# Nanobody mutations at the interface with a putative pterin-4-alpha-carbinolamine dehydratase

Target, a putative pterin-4-alpha-carbinolamine dehydratase from Halomonas: MADHETSPSQAAEPMTLEACMKEAEALPEWQIIDRDGIMKLTRRFTFSDFAQALAFTQRVGDLAEQANHHPKITTQWGEARVTWWSHDKGGLCHDDFTLAARTDEVAK

Starting nanobody, numbered sequentially along the chain: QVQLQESGGGLVQAGGSLRLSCAASGYSISDFIMGWYRQAPGKEREFVAAILGERITSYADSVKGRFTISRDNAKNTVYLQMNSLKPEDTAVYYCAAQGISLGSGFYWGQGTQVTVSS

Here is the predicted structure of the unmutated complex.
């Protein structure tokens, strides 16, 4: 069966919902959501206190700066929620899924 | 746990129309991805359509322009309107819901048979 081969790093348009669903199979704790017609990829991380949540937030911030691609991060006592999307594309691109996977790595 | 029940399948002549329904229970489906897949005898289950929210949709190329997925959150139900049916649309159609955790796979209904005669 022929795949819908697209080079995500060279695509100007956001991914289709079907493509996002396939990419998300590797990201068991992330959720695809719709916010005002924009697909976003979000996950809640839990910690024992605020200091650990804040330290995690800094690590994700460092990741975002290195990638020049930035998520929304909400941090509170014992919790951080990280949400990736491609603002300039109005949805999700392959890089959002790559960075979600890397976010999981810096959580541990 | 999400439970899904399909209805609306049946026998229809080529060129005809059917509307499939999938009633969900156990969760509100309003924020989850709902979808339709189908499996013809001797073939693998294939994607037909999916909807996220009210308006973000995706369709298999083979059904674009003929099938429309929609959602009624008040009834916790997803629909597949199938127009201009062809014999190659004959299959068991499955409703699917992407669960709270994406890696837990999809919740599946039992399926409803659609048969399109020429």
């Amino acid at each position: 069966m022929a795949d819908h081969e697209t080079s995500p790093s060279q695509a100007a348009e956001p991914m289709t919902l079907e493509a996002c669903m396939k990419e998300a199979e590797a990201l068991p704790e992330w959720q695809i959501i719709d916010r005002d017609g924009i697909m976003k990829l979000t996950r809640r991380f839990t910690f024992s206190d605020f200091a650990q949540a804040l330290a995690f937030t800094q690590r994700v911030g460092d990741l975002a700066e290195q990638a020049n691609h930035h998520p929304k991060i909400t941090t509170q006592w014992g919790e951080a929620r990280v949400t990736w999307w491609s603002h300039d594309k109005g949805g999700l691109c392959h890089d959002d899924f790559t960075l979600a996977a890397r976010t999981d790595e810096v959580a541990k | 746990q999400v439970q899904l029940q399909e209805s609306g399948g049946g026998l229809v002549q080529a060129g005809g129309s059917l509307r499939l329904s999938c009633a969900a229970s156990g969760y509100s489906i309003s924020d989850f991805i709902m979808g339709w897949y189908r499996q013809a005898p001797g073939k693998e289950r294939e994607f037909v359509a999916a909807i996220l929210g009210e308006r973000i949709t995706s369709y298999a190329d083979s059904v674009k322009g003929r099938f429309t997925i929609s959602r009624d959150n008040a009834k916790n139900t997803v629909y597949l309107q199938m127009n201009s049916l062809k014999p190659e649309d004959t299959a068991v159609y499955y409703c699917a819901a992407q669960g709270i955790s994406l890696g837990s796979g999809f919740y599946w209904g039992q399926g409803t048979q659609v048969t399109v005669s020429s």

All structures and effects described here are computed predictions, and none has been confirmed by experiment.

## CDR2 and the flanking loops

The first mutant, I56W, alters a CDR2 isoleucine that lies against target L17, D34, G37 and M39. The modelled interaction is essentially unchanged, and the starting design remains the baseline. The tryptophan keeps only the M39 contact, while Q98 and G99 in the binder's CDR3 gain hydrogen bonds to target I32 and Q31, respectively. These may offset the lost packing.

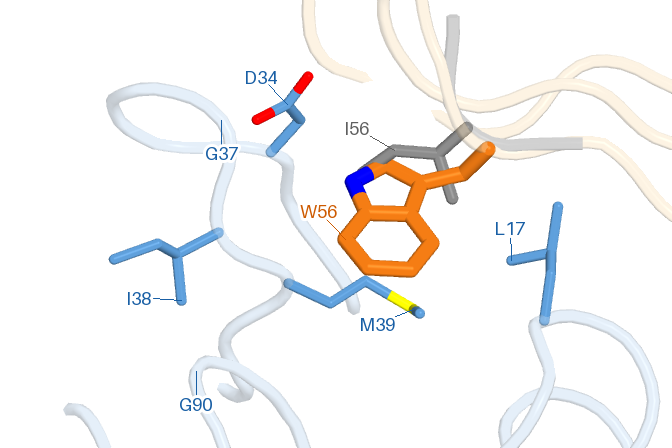
I56W near target L17, D34, G37 and M39, with the old side chain in gray, the new one in orange and target residues in blue. Only one of the repeated predictions is pictured each time, with dashes for its possible hydrogen bonds; the text counts only contacts that most of the models share.

D31T/S58N/L102Y spans all three CDRs. Binder D31 grazes target Q31, L102 grazes P28 and Q31, and S58 rests on L17 and E18, hydrogen bonding to the E18 backbone. The mutant underperforms in silico and is discarded. N58 keeps the hydrogen bond but shifts its packing to target T16 and L17, while T31 and Y102 make no lasting contact. Binder A50 also loses target M21, so poorer packing is a possible cause, though no single mutation can be blamed.

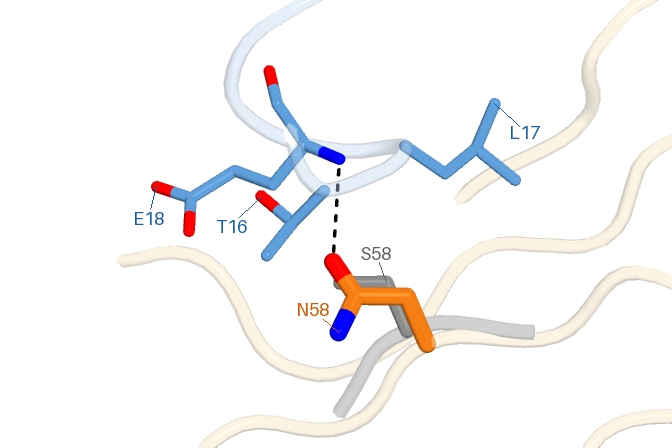
S58N beside target T16, L17 and E18.

L52Y replaces a CDR2 leucine seated among target L17, I33, D34 and M39. The result is a large predicted loss, with no reliable binding mode. This mostly hydrophobic site probably fits leucine closely and cannot accommodate a longer, rigid ring with a polar tip.

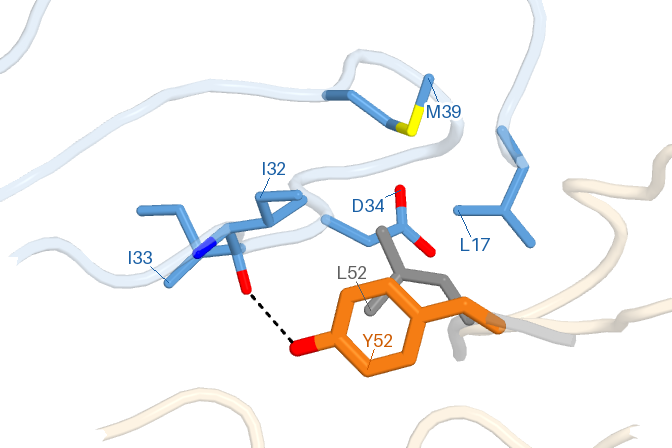
L52Y among target L17, I32, I33, D34 and M39.

In F32Y/L102V/G103R, CDR1 residue F32 starts out brushing target Q31. In CDR3, L102 brushes P28 and Q31, and G103 forms a backbone hydrogen bond with P28. The mutant performs on a par with the baseline in silico and is not retained. R103 preserves that bond and adds packing and a salt bridge with target E29. V102 skims A24, E25 and P28, and Y32 has no persistent contact. The salt bridge may contribute little, as is common near solvent, or the other mutations may cancel its benefit.

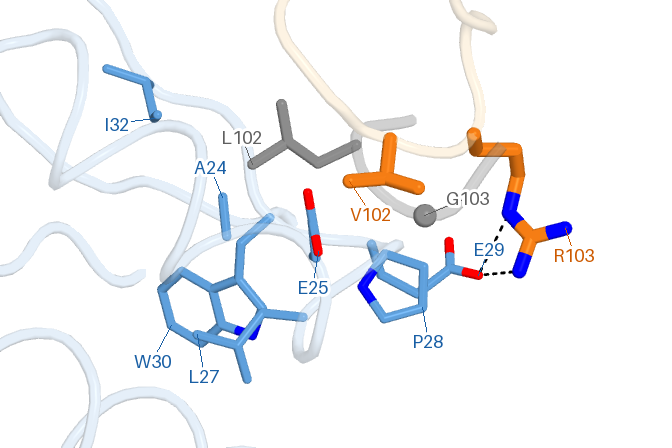
L102V and G103R near target A24, E25, P28 and E29.

## Around target L17, E18 and M21

S58K changes the CDR2 serine that sits against target L17 and E18 and bonds to the E18 backbone. It is predicted to destabilize the complex severely, and the nanobody can no longer be placed with confidence. Although lysine would complement the charge of E18, the position seems to call for a short side chain that can bond to the main chain at close range.

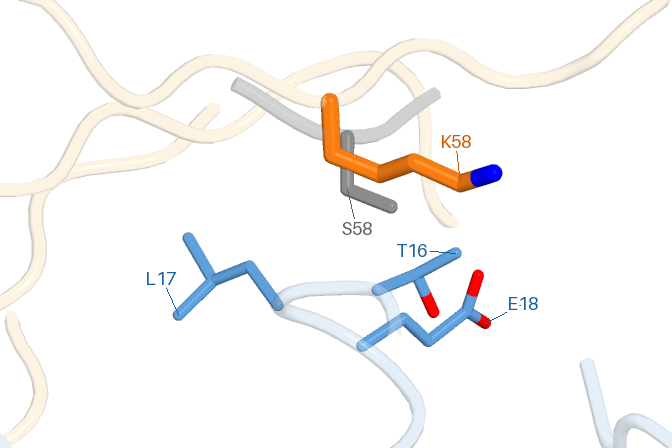
S58K beside target T16, L17 and E18.

I33Y alters the binder's CDR1 isoleucine, which contacts a nonpolar patch formed by target L17, M21 and I32. The modelled interaction gets much weaker. No dependable arrangement of the complex emerges, plausibly because tyrosine is too bulky for the space above this patch.

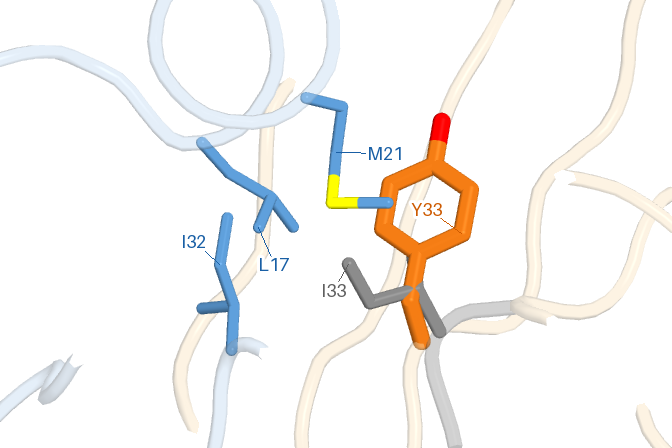
Binder I33Y facing target L17, M21 and I32.

A50L/L52W/G103I affects A50, which meets target L17 and M21, along with L52 in its site by L17, I33, D34 and M39, and G103, which bonds to the P28 backbone. The mutant underperforms heavily in silico and has no well-defined binding mode. Enlarging two CDR2 side chains around target L17 probably overfills the interface, although a contribution from G103I cannot be excluded.

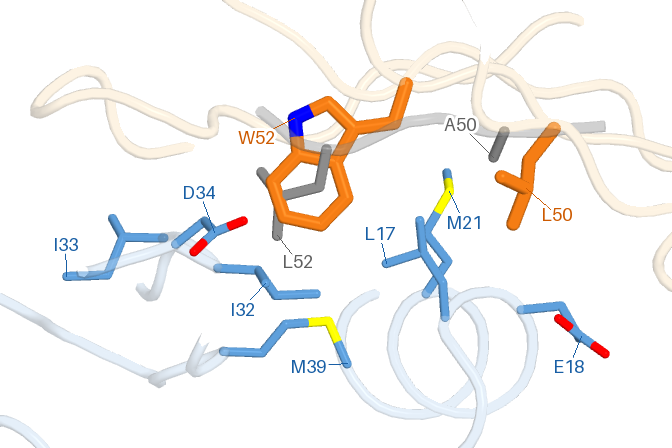
L52W and A50L near target L17, M21, I33, D34 and M39.

I33D returns to the binder isoleucine over target L17, M21 and I32. A large predicted loss follows, and the position of the nanobody becomes uncertain. Aspartate is not bulky, so the likely cost is that of burying a charge against nonpolar side chains.

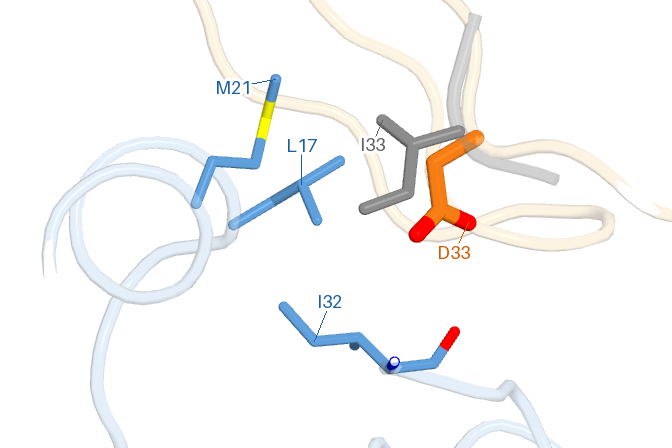
Binder I33D near target L17, M21 and I32, with the mutant overlaid on the baseline complex.

D31G/A50Y/L52V removes the side chain that grazes target Q31, enlarges the alanine against L17 and M21, and shortens the leucine by L17, I33, D34 and M39. The combination is predicted to destabilize the complex strongly and yields no trustworthy structure. Tyrosine may crowd the target helix while valine leaves a gap, but their effects cannot be separated from each other or from D31G.

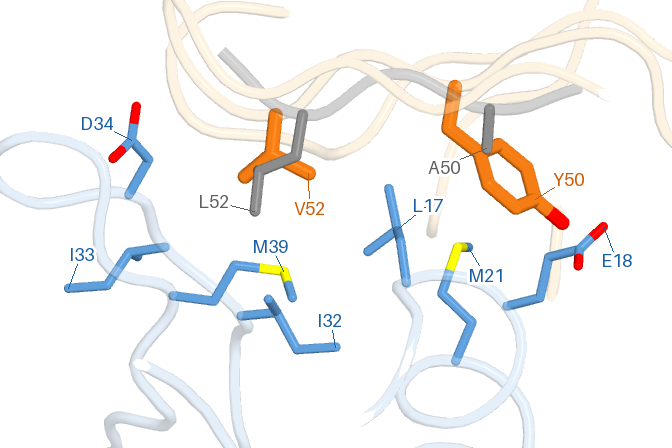
L52V and A50Y near target L17, M21, I33, D34 and M39.

## Along the target loop and strand from P28 to R35

F32V replaces the CDR1 phenylalanine that only brushes target Q31. It gives a predicted gain and becomes the baseline. V32 has no steady contact with the target, so the contacts do not explain the result. An indirect effect on loop shape is possible.

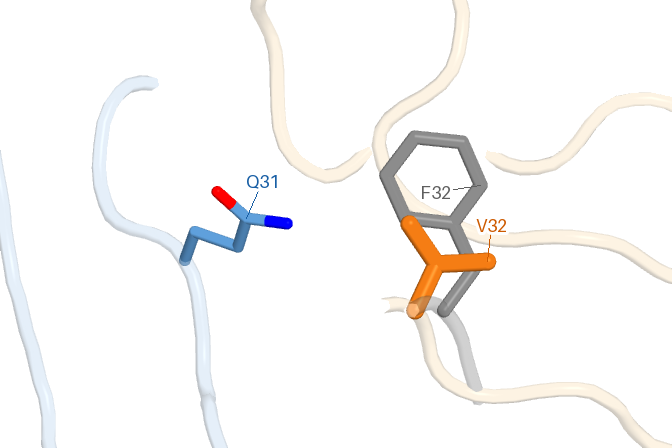
Binder F32V near target Q31.

G53P/E54D/S104R changes two CDR2 residues in light contact with target D34 and a CDR3 serine resting on P28. The modelled interaction gets far weaker, and the mutant is dropped. The nanobody shifts, leaving P53 grazing target Q31, R104 grazing P28 and E29, and D54 close to the similarly charged D34. Binder F106 gains target E25, but A50 loses M21 and I56 loses L17 and G37. Charge repulsion and a proline-constrained CDR2 are plausible causes, though neither is tested alone.

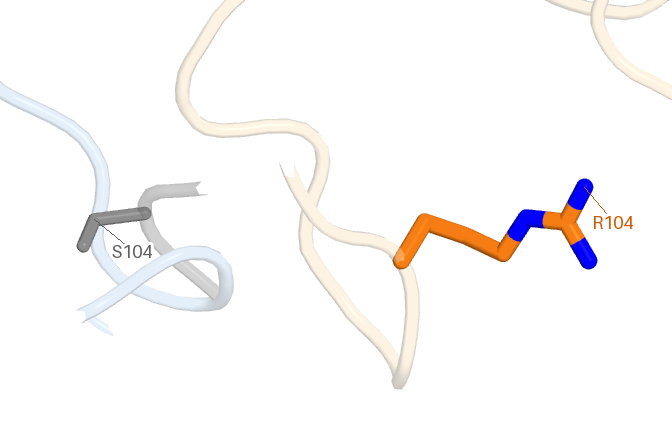
S104R, with the baseline binder overlaid on the shifted binder and no target residue near enough to be shown.

I33A/G99L/S104R trims the binder isoleucine over target L17, M21 and I32. In CDR3, it replaces G99, which has no lasting contact, and S104, which rests on P28. This mutant outperforms the baseline in silico, and all three mutations are carried forward. A33 touches only target M21, L99 makes no steady contact, and R104 just reaches P28. Binder Q98 now lies against target Q31 and hydrogen bonds to the W30 and I32 backbone. A smaller, still nonpolar residue 33 may let CDR3 settle against the strand, but the credit belongs to the combination.

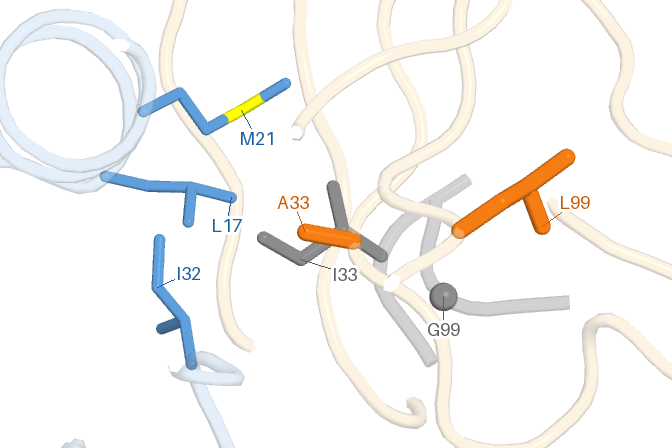
Binder I33A and G99L near target L17, M21 and I32.

I100A shortens a CDR3 isoleucine lying against target E29 and Q31. It is predicted to stabilize the complex and joins the baseline. A100 keeps both contacts, adds W30 and forms a backbone hydrogen bond to Q31. Elsewhere, binder D31 gains a salt bridge with target R35, and S58 bonds to the L17 backbone. Q98 exchanges its packing on target Q31 for A24, and L52 loses a contact with I32. Removing bulk probably allows the two main chains to approach more closely.

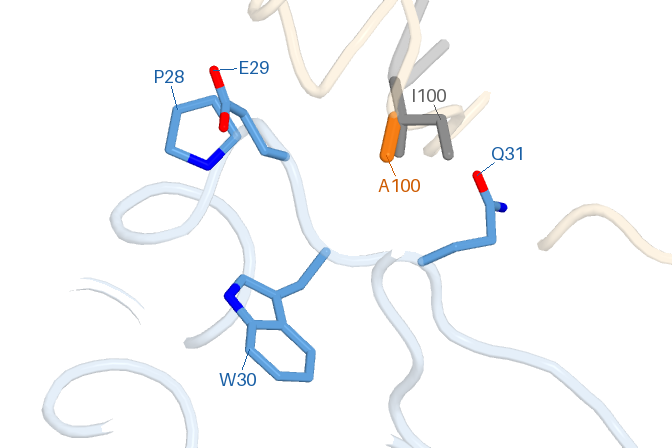
I100A beside target P28, E29, W30 and Q31.

R104D reverses the charge of a CDR3 residue that only skims target P28. There is no appreciable predicted change, so the baseline keeps arginine. D104 makes no persistent contact, and binder G105 loses its backbone hydrogen bond with P28. Charge at this peripheral position appears to matter little, which suggests that the arginine's charge did not drive the gain from I33A/G99L/S104R.

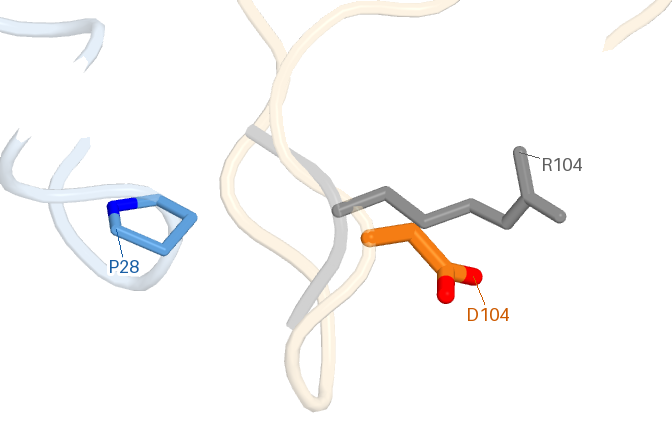
R104D near target P28.

## Between target L17 and the strand

L52R puts a charge in place of the leucine among target L17, I33, D34 and M39. The predicted loss is large. R52 still meets L17, I33 and D34 and bonds to the I32 backbone, and binder Q98 gains a hydrogen bond to target Q31. However, R52 loses M39 and comes close to the positive target R35, whose salt bridge with binder D31 disappears. The new hydrogen bonds apparently cannot repay the repulsion and lost hydrophobic fit.

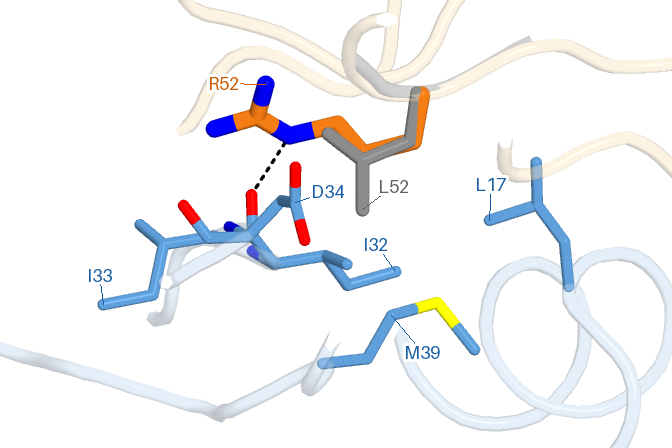
L52R among target L17, I32, I33, D34 and M39.

A33Y/L52I/Q98T alters the alanine on target M21, the leucine by L17, I33, D34 and M39, and the glutamine that lies against A24 and I32 and hydrogen bonds along W30 to I32. The modelled interaction gets much weaker, no reliable complex forms, and the baseline stands. Tyrosine at position 33 was already poorly tolerated in the starting design and could suffice to explain this. Isoleucine's different branching and threonine's shorter reach may add to the effect.

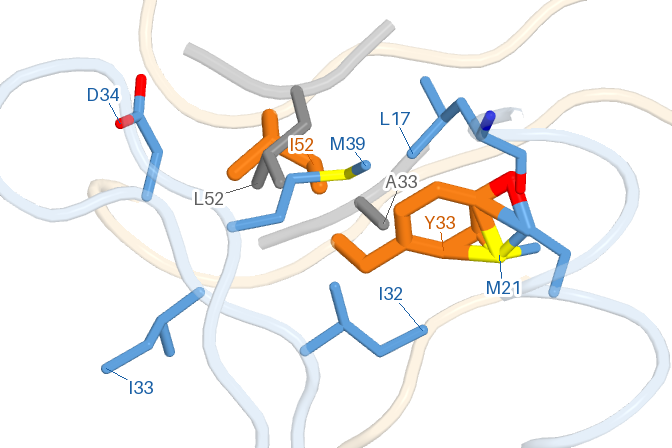
Binder L52I and A33Y near target L17, M21, I32, I33, D34 and M39.

## The resulting interface

The best design carries F32V/I33A/G99L/I100A/S104R. It outperforms the starting nanobody in silico by a wide margin, and its interface is predicted with confidence.

Final nanobody: QVQLQESGGGLVQAGGSLRLSCAASGYSISDVAMGWYRQAPGKEREFVAAILGERITSYADSVKGRFTISRDNAKNTVYLQMNSLKPEDTAVYYCAAQLASLGRGFYWGQGTQVTVSS

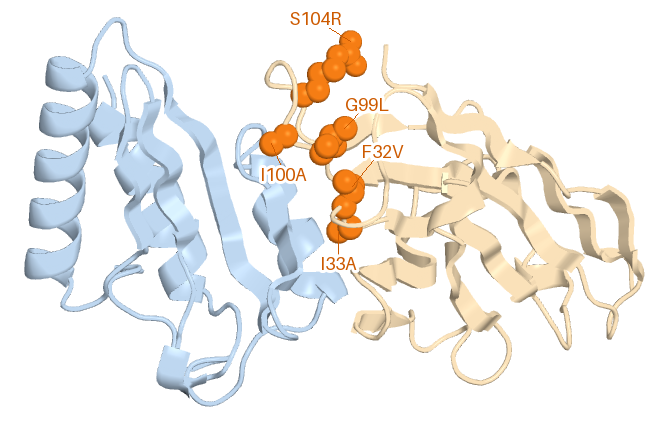
The final complex, with the target in pale blue, the binder in pale orange and side chains that differ from the start as orange spheres.

The predictions favor close-fitting nonpolar side chains around target L17, M21 and M39. Binder A33, A50, L52, I56 and F106 cover this surface, with framework F47 against target E18. Leucine is the preferred residue at position 52, alanine suits 33 and 50, and a short serine at 58 reaches the backbone of target L17 and E18. Position 56 tolerates tryptophan without benefit.

Along target W30 to I32, the predictions favor main-chain hydrogen bonding, supplied by binder Q98 and a small residue at position 100. Binder D31 complements target R35, and valine is preferred to phenylalanine at binder position 32, for reasons the contacts leave open.

The changes to avoid are tyrosine or arginine at 52, tyrosine or aspartate at 33, and lysine at 58. Larger residues at 50 and the G53P/E54D pair are also suspect, though they appear only alongside other mutations. Charge changes at binder positions 103 and 104, near target P28 and E29, show no predicted benefit of their own.